# Designing a minibinder for a Polaribacter protein

The target is a 4'-phosphopantetheinyl transferase superfamily protein from Polaribacter.

Target sequence: MIGNDIVDLKLAKKQSNWQRKGFLNKQFSASEIKAIRNSEKPFELVWLFWSMKEAAYKSYLKSNTKRFFAPKKFNCCITSKNEGLVNFLDVEFRINYNITKDYIHSWVAQKGSKNLIQKSFFIADERQQSTITNQSLLANFTDDISINKNEIGIPYLTKLNKKLPISISTAHHGNYGAYAILHL

Starting binder: MDFADDEDPDSELFLAFEAFLDSRGASRRGLSEKELERLFDEFLRIYRRQHPGIKDDDFDAFLTLRWFRAV

Folding the sequences together gives this model.
């Protein structure tokens, strides 16, 4: 099952105080905190880890359709350029990511030759975030395919009112949108 | 499964928001992003009145809502 997340870095700096008392200790593991403190760009690494946690959580939630708040338990590490891992309980998520000066895009990586499509893009009008993101995803499909959401808002695709064997994830933040598509 | 940490202000905010949505009959319905934001804004006003000593830096409303929306 797929998950992705996107972070507008300029907006994230305005919206959250990652240096507030207790935040790192409550939401990050000891190994994550060590990595953040040793980083040349600690702000960027905090948000990279957070985006990886959210991407993994979105993937996990597709099998467990009940929300919970446990960012610290989604334990992140960087394994190579643009690659990392998130460990939650006995589940390991492979994560790929792309960092630019403006945004971070993280998504659950898939093993092998499965069709994984991922994309990030600029959104000029923040009021159109959801509309533009959904339209950009749907441009990969024929006009008879629609995005639907379950009771808690998890997206899925339908054709002729039948759910397709395709896992999707959408995200947007500030001036950026992203999606991931995995044919099952 | 309950992963809440009672000493974590962000976890407390998240649980309180879930309880707020339950009290409004909204936790089991598909909510638009706009409706969820409106309900969170209303919840946060109520939450702050109920906790008059709490400071804006004691929790992260943005991260709490962001995690709640991560579906």
């Amino acid at each position: 099952m797929i998950g992705n997340d996107i972070v507008d870095l300029k907006l994230a700096k305005k919206q959250s105080n990652w240096q507030r008392k207790g935040f790192l200790n409550k939401q990050f593991s000891a190994s994550e905190i060590k990595a953040i403190r040793n980083s040349e760009k600690p702000f960027e690494l905090v948000w990279l880890f957070w985006s990886m946690k959210e991407a993994a959580y979105k993937s996990y939630l597709k099998s467990n359709t009940k929300r919970f708040f446990a960012p610290k338990k989604f334990n992140c590490c960087i394994t190579s350029k643009n690659e990392g891992l998130v460990n939650f309980l006995d589940v390991e998520f492979r994560i790929n990511y792309n960092i630019t000066k403006d945004y971070i895009h993280s998504w659950v990586a898939q093993k092998g030759s499965k069709n994984l499509i991922q994309k990030s893009f600029f959104i000029a009008d923040e009021r159109q975030q959801s509309t533009i993101t959904n339209q950009s995803l749907l441009a990969n499909f024929t006009d008879d395919i629609s995005i639907n959401k379950n009771e808690i808002g998890i997206p899925y695709l339908t054709k002729l009112n039948k759910k397709l064997p395709i896992s999707i994830s959408t995200a947007h933040h500030g001036n950026y949108g992203a999606y991931a598509i995995l044919h099952l | 499964m309950d992963f809440a940490d009672d000493e974590d202000p962000d976890s407390e905010l998240f649980l309180a928001f879930e309880a707020f949505l339950d009290s409004r009959g909204a936790s089991r319905r598909g909510l638009s992003e706009k409706e969820l934001e409106r309900l969170f804004d209303e919840f946060l006003r109520i939450y702050r009145r109920q906790h008059p000593g709490i400071k804006d830096d004691d929790f992260d409303a943005f991260l709490t809502l962001r995690w709640f929306r991560a579906v």

All structures and binding outcomes here come from computation rather than measurement.

## Round 1: A4N, K34R and F68Y

Binder A4 and K34 have no steady partners, while binder F68 rests against target R67 and hydrogen-bonds to it through the backbone. If we make A4N, K34R and F68Y, does binding suffer?

No, predicted binding improves, and this becomes the current lead. Y68 adds a hydrogen bond to target R67, N4 bonds to the backbone of target F69, and R34 grazes target R127. The new hydrogen bonds plausibly help, though no single mutation can claim the credit.

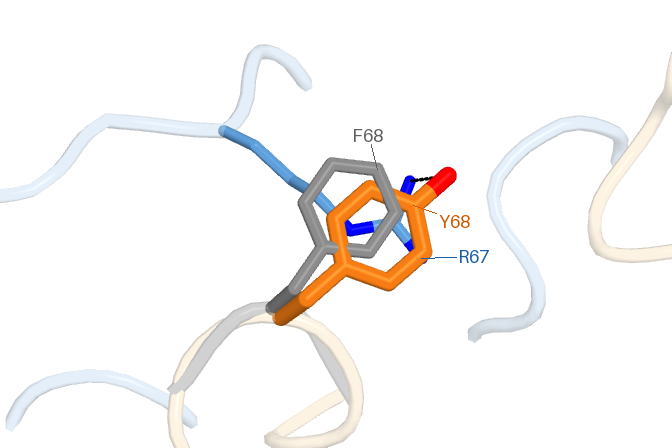
F68Y beside target R67, with the old side chain gray, the new one orange and the target blue. Dashes in these pictures mark polar contacts in a single prediction; the text counts only contacts that most of the models share.

## Round 2: R29V and A70L

Binder R29 lies along target K149, N150 and E151, bonding to their stretch of backbone, and binder A70 meets target Y57 and K58. With R29V and A70L as the only differences, does binding remain the same?

No, it is predicted to decrease. V29 touches target E151 and I152, and L70 adds contact with target E54. Valine cannot reproduce arginine's side-chain hydrogen bonding, which may outweigh the extra packing.

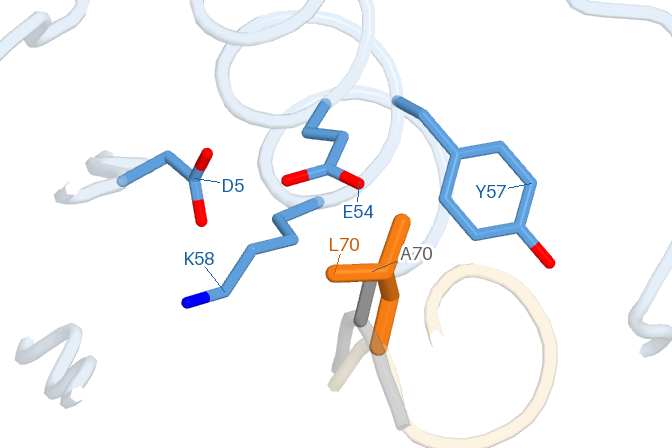
A70L among target D5, E54, Y57 and K58.

## Round 3: S11L and W67R

Binder S11 skims target F69, while W67 nestles among target W50, K53, E54, Y57, F69, P71 and F74. Will S11L and W67R let the binder engage more strongly?

No, less strongly, by prediction. L11 leans on target F69, and the new arginine forms a salt bridge with target E54 but abandons most of tryptophan's neighbors. A charge pair probably cannot replace a broad ring in this largely aromatic pocket.

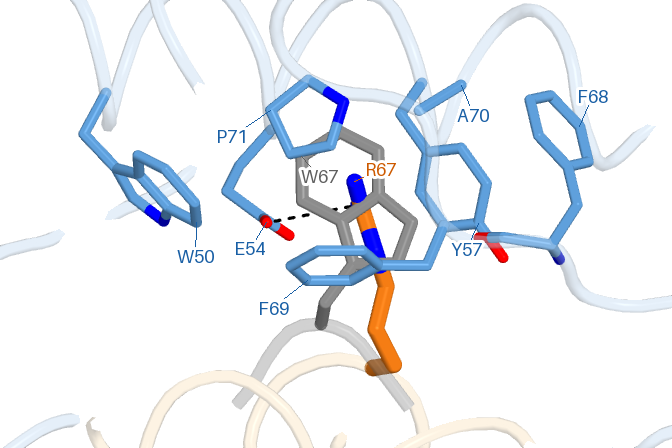
W67R with target W50, E54, Y57 and F69.

## Round 4: F3I and R29Y

Binder F3 sits against target F68, K73, F88 and L89, and R29 follows target K149 through E151. Do F3I and R29Y give a better, worse or equivalent binder?

A worse one, as modelled. I3 still meets target F68 and F88 and makes a backbone bond to target K73, but loses target L89. Y29 merely brushes target E151. Both binder loops seem to lose grip.

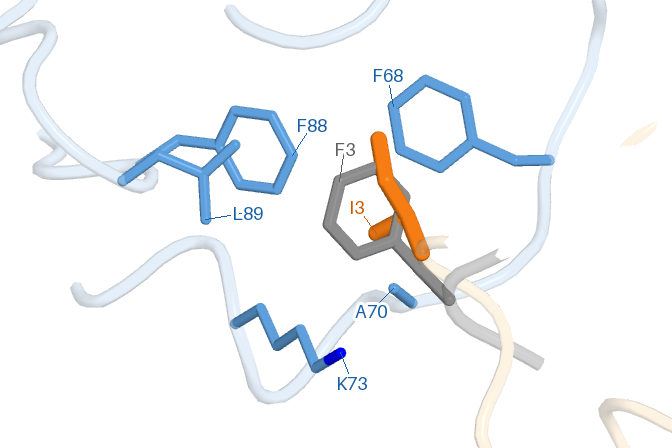
F3I near target F68, K73, F88 and L89.

## Round 5: S11A and F59L

Binder S11, in the first helix, only grazes target F69, as loop residue F59 does target R20. Would binding suffer with S11A and F59L?

No, it is predicted to improve, and both mutations join the current lead. A11 remains in faint contact with target F69, and L59 skims target K26, which explains little. The benefit may be indirect: alanine favors helices, and binder D10 gains a salt bridge to target K26.

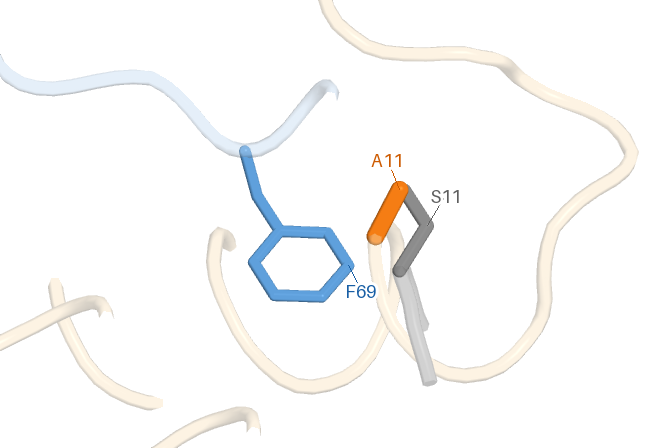
S11A beside target F69.

## Round 6: R28V, D60E and W67H

Binder R28 touches target I152 and lies near the similarly charged target R67. Binder D60 pairs with target R20 and K26 beside F23, and W67 fills its pocket. Does binding stay the same with R28V, D60E and W67H?

No, computed binding decreases. V28 meets target R67, and E60 loses target K26. H67 hydrogen-bonds to target E54 but no longer reaches target W50, K53, P71 or F74, while binder R66 loses its salt bridge to that glutamate. The smaller ring likely underfills the pocket.

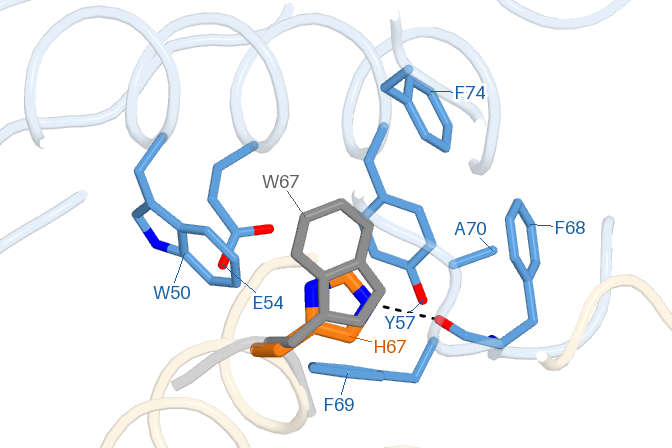
W67H among target W50, E54, Y57, F69 and F74.

## Round 7: L15D, E33D and I54V

Binder L15 and I54 make no lasting target contact, and E33, in the second helix, hydrogen-bonds to target H172. Will L15D, E33D and I54V strengthen engagement?

No, predicted strength is about equal, so the current lead stays. D15 and V54 remain without partners. D33 bonds to both target S130 and H172, suggesting that either acid suits this polar spot.

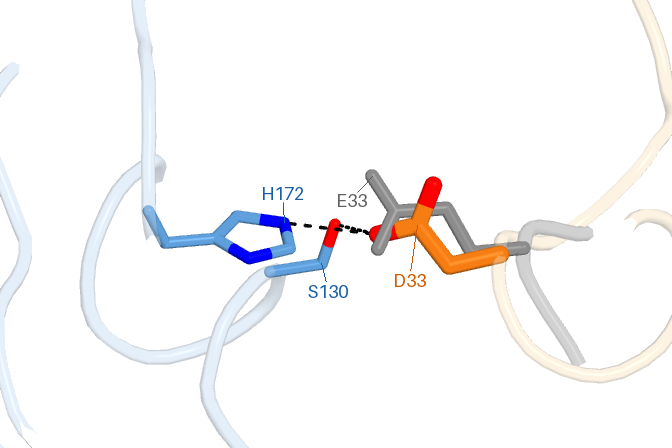
E33D with target S130 and H172.

## Round 8: W67H and A70S

Binder W67 occupies the aromatic pocket, with binder A70 nearby against target Y57 and K58. Is a binder with W67H and A70S better, worse or equivalent?

Worse, the prediction says. Both new side chains hydrogen-bond to target E54, but S70 loses target Y57 and binder R66 again loses its bridge to target E54. Polar bonds appear to be poor compensation for lost packing.

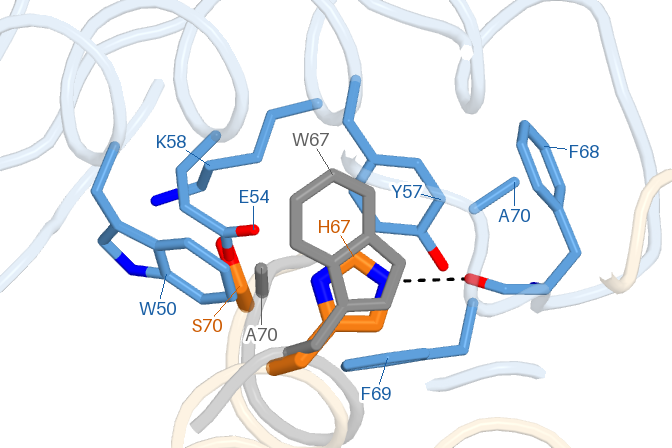
W67H and A70S near target W50, E54, Y57 and K58.

## Round 9: D60E and W67H

Binder D60 links target R20 and K26, and W67 spans the pocket lined by target W50 and Y57. Would D60E and W67H hurt binding?

Yes, predicted binding suffers greatly. E60 only brushes target Q27, and H67 repeats its reduced contacts. Round 6 differs only by R28V and fares less badly, so valine may help in this background by removing repulsion from target R67.

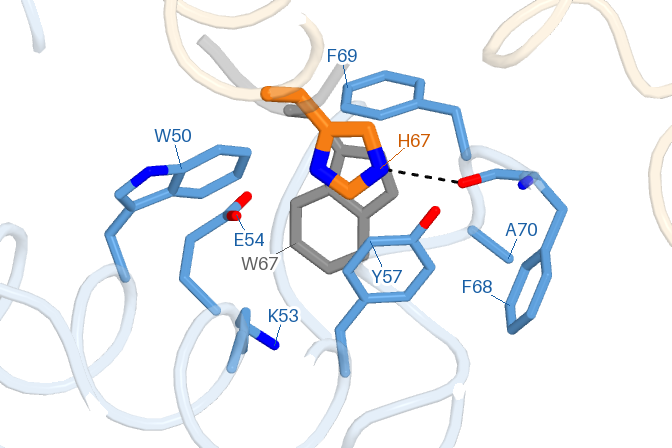
W67H with target W50, K53, E54 and Y57.

## Round 10: E33D and T64V

Binder E33 bonds to target H172, and T64, in the third helix, skims target F69. With only E33D and T64V, does binding remain the same?

Yes, roughly so in the model, and neither is kept. D33 again adds target S130, and V64 settles against target F69. Added contacts need not bring a predicted gain.

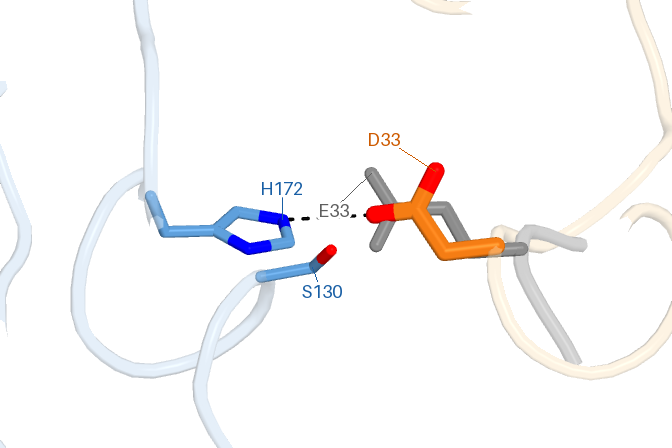
E33D beside target S130 and H172.

## Round 11: E33D, D60E and W67H

Binder E33 holds target H172, D60 holds target R20 and K26, and W67 sits in its pocket. Will E33D, D60E and W67H tighten the interaction?

No, it is predicted to be far weaker. D33 and E60 both retain those partners, so suspicion falls on H67, with its reduced packing and the accompanying loss of the bridge from binder R66 to target E54.

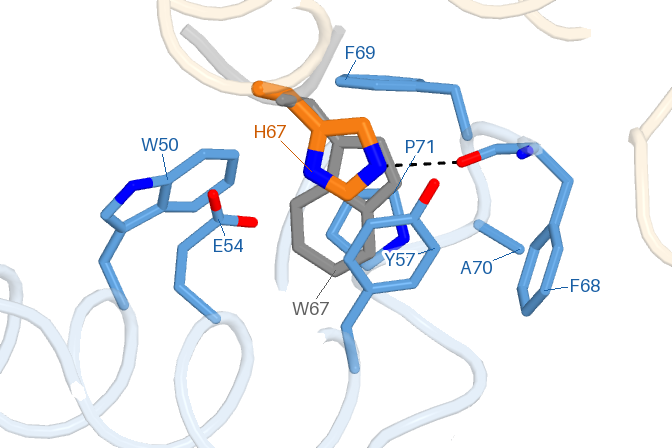
W67H near target W50, E54, Y57 and P71.

## Round 12: R28V, E33D and W67H

Binder R28 touches target I152, E33 bonds to target H172, and W67 lies among the target's rings. How do R28V, E33D and W67H compare with the current lead: better, worse or equivalent?

Worse, as computed. V28 rests on target R67 and D33 gains target S130, but these apparently cannot offset the pocket contacts that H67 gives up.

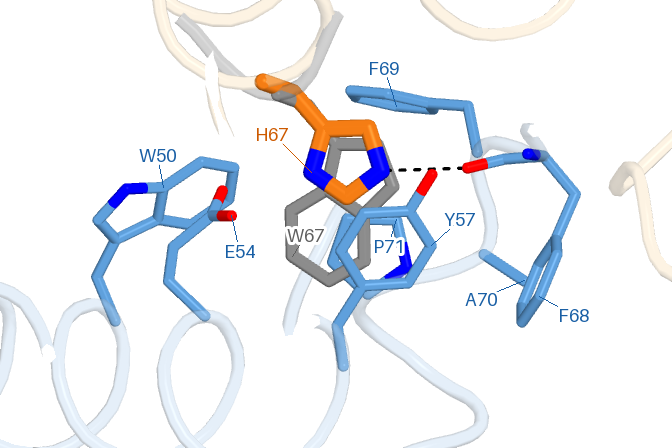
W67H beside target W50, E54, Y57 and F69.

## Round 13: A11F, R28Q and Y68W

Binder A11 grazes target F69, R28 meets target I152, and Y68 lies against target R67. Would binding suffer with A11F, R28Q and Y68W?

Yes, it is expected to suffer. F11 presses against target F69, W68 keeps tyrosine's contacts, and Q28 scarcely reaches target E151. The cause is unclear, but removing the charge at binder position 28 does not guarantee a gain.

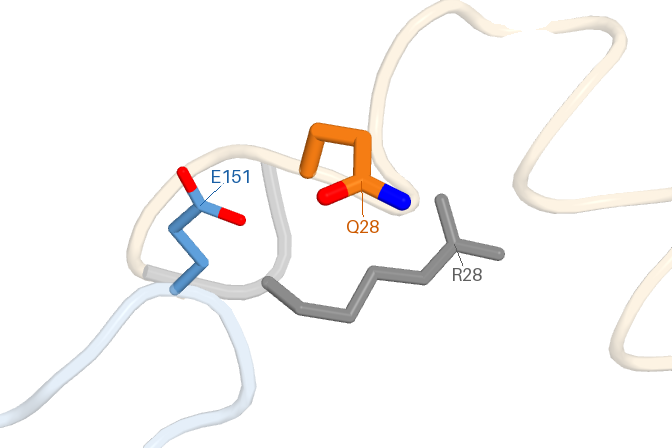
R28Q near target E151, with the old binder laid onto the new pose.

## Round 14: D60E and A70S

Binder D60 engages target R20, F23 and K26, and binder A70 meets target Y57 and K58. Do D60E and A70S leave binding unchanged?

No, predicted binding decreases. S70 keeps its neighbors and bonds to target E54, while E60 retains only target K26. The longer acid may fit less well between the two positive charges, though serine could also contribute.

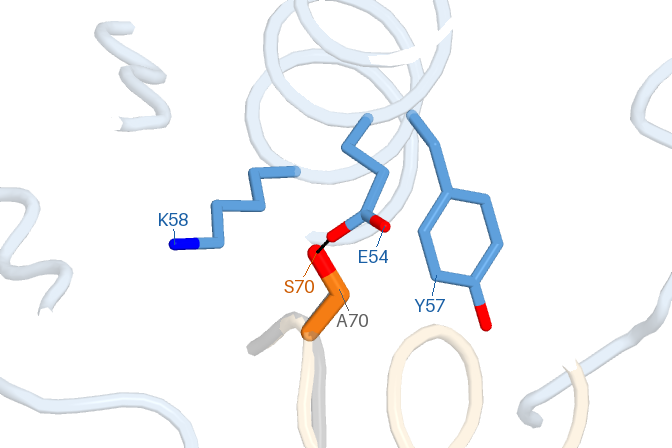
A70S with target E54, Y57 and K58.

## Round 15: S27R and D60E

Binder S27 has no steady partner, while D60 bridges target R20 and K26. Will S27R and D60E make the binder hold more strongly?

No, far less strongly, by prediction. R27 finds no partner, E60 keeps only target K26, and binder D10 loses its bonds to target K26 and Q27. Disruption of this polar network is a plausible cause, but the contacts do not explain the size of the drop.

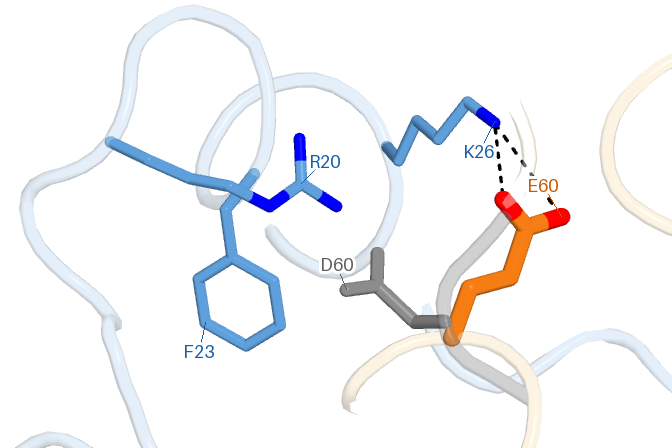
D60E among target R20, F23 and K26.

## What this target wants

The best design comes from round 5 and carries A4N, S11A, K34R, F59L and F68Y. Its interface is confidently modelled, and it is predicted to bind better than the start.

Final binder: MDFNDDEDPDAELFLAFEAFLDSRGASRRGLSERELERLFDEFLRIYRRQHPGIKDDDLDAFLTLRWYRAV

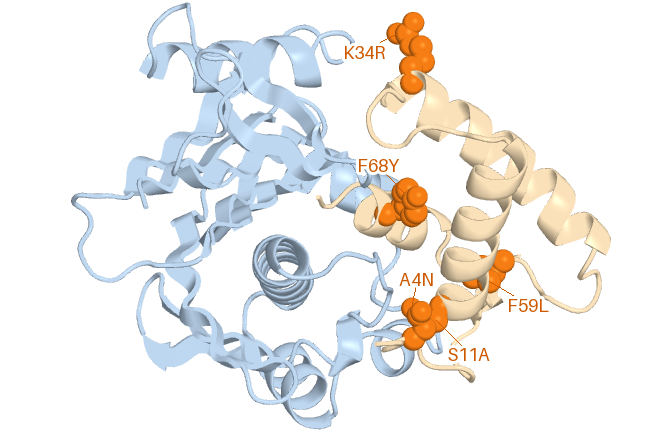
The final complex, with the target pale blue, the binder pale orange and the mutated side chains as orange spheres.

The predictions favor a third helix that places a large aromatic, W67, in the pocket around target W50 and Y57. Beside it, hydrophobic F62 and L63 cover target W47, and positive R66 pairs with target D5 and E54. Binder F3 and F14 supply further rings around target F68.

They also favor a short acid at binder position 60 for target R20 and K26, an acid at 10 for target K26, and arginine at 29 for the backbone of target K149. Either acid appears acceptable at 33. Binder N4, A11, R34, L59 and Y68 are worth keeping, though they earn their places only in groups.

Designs that put histidine or arginine at binder position 67, lengthen D60, or replace F3, R29 or A70 are all predicted to bind less well. Each of those mutations comes with others, so the best-supported warnings are the repeated ones: avoid replacing W67 or lengthening D60.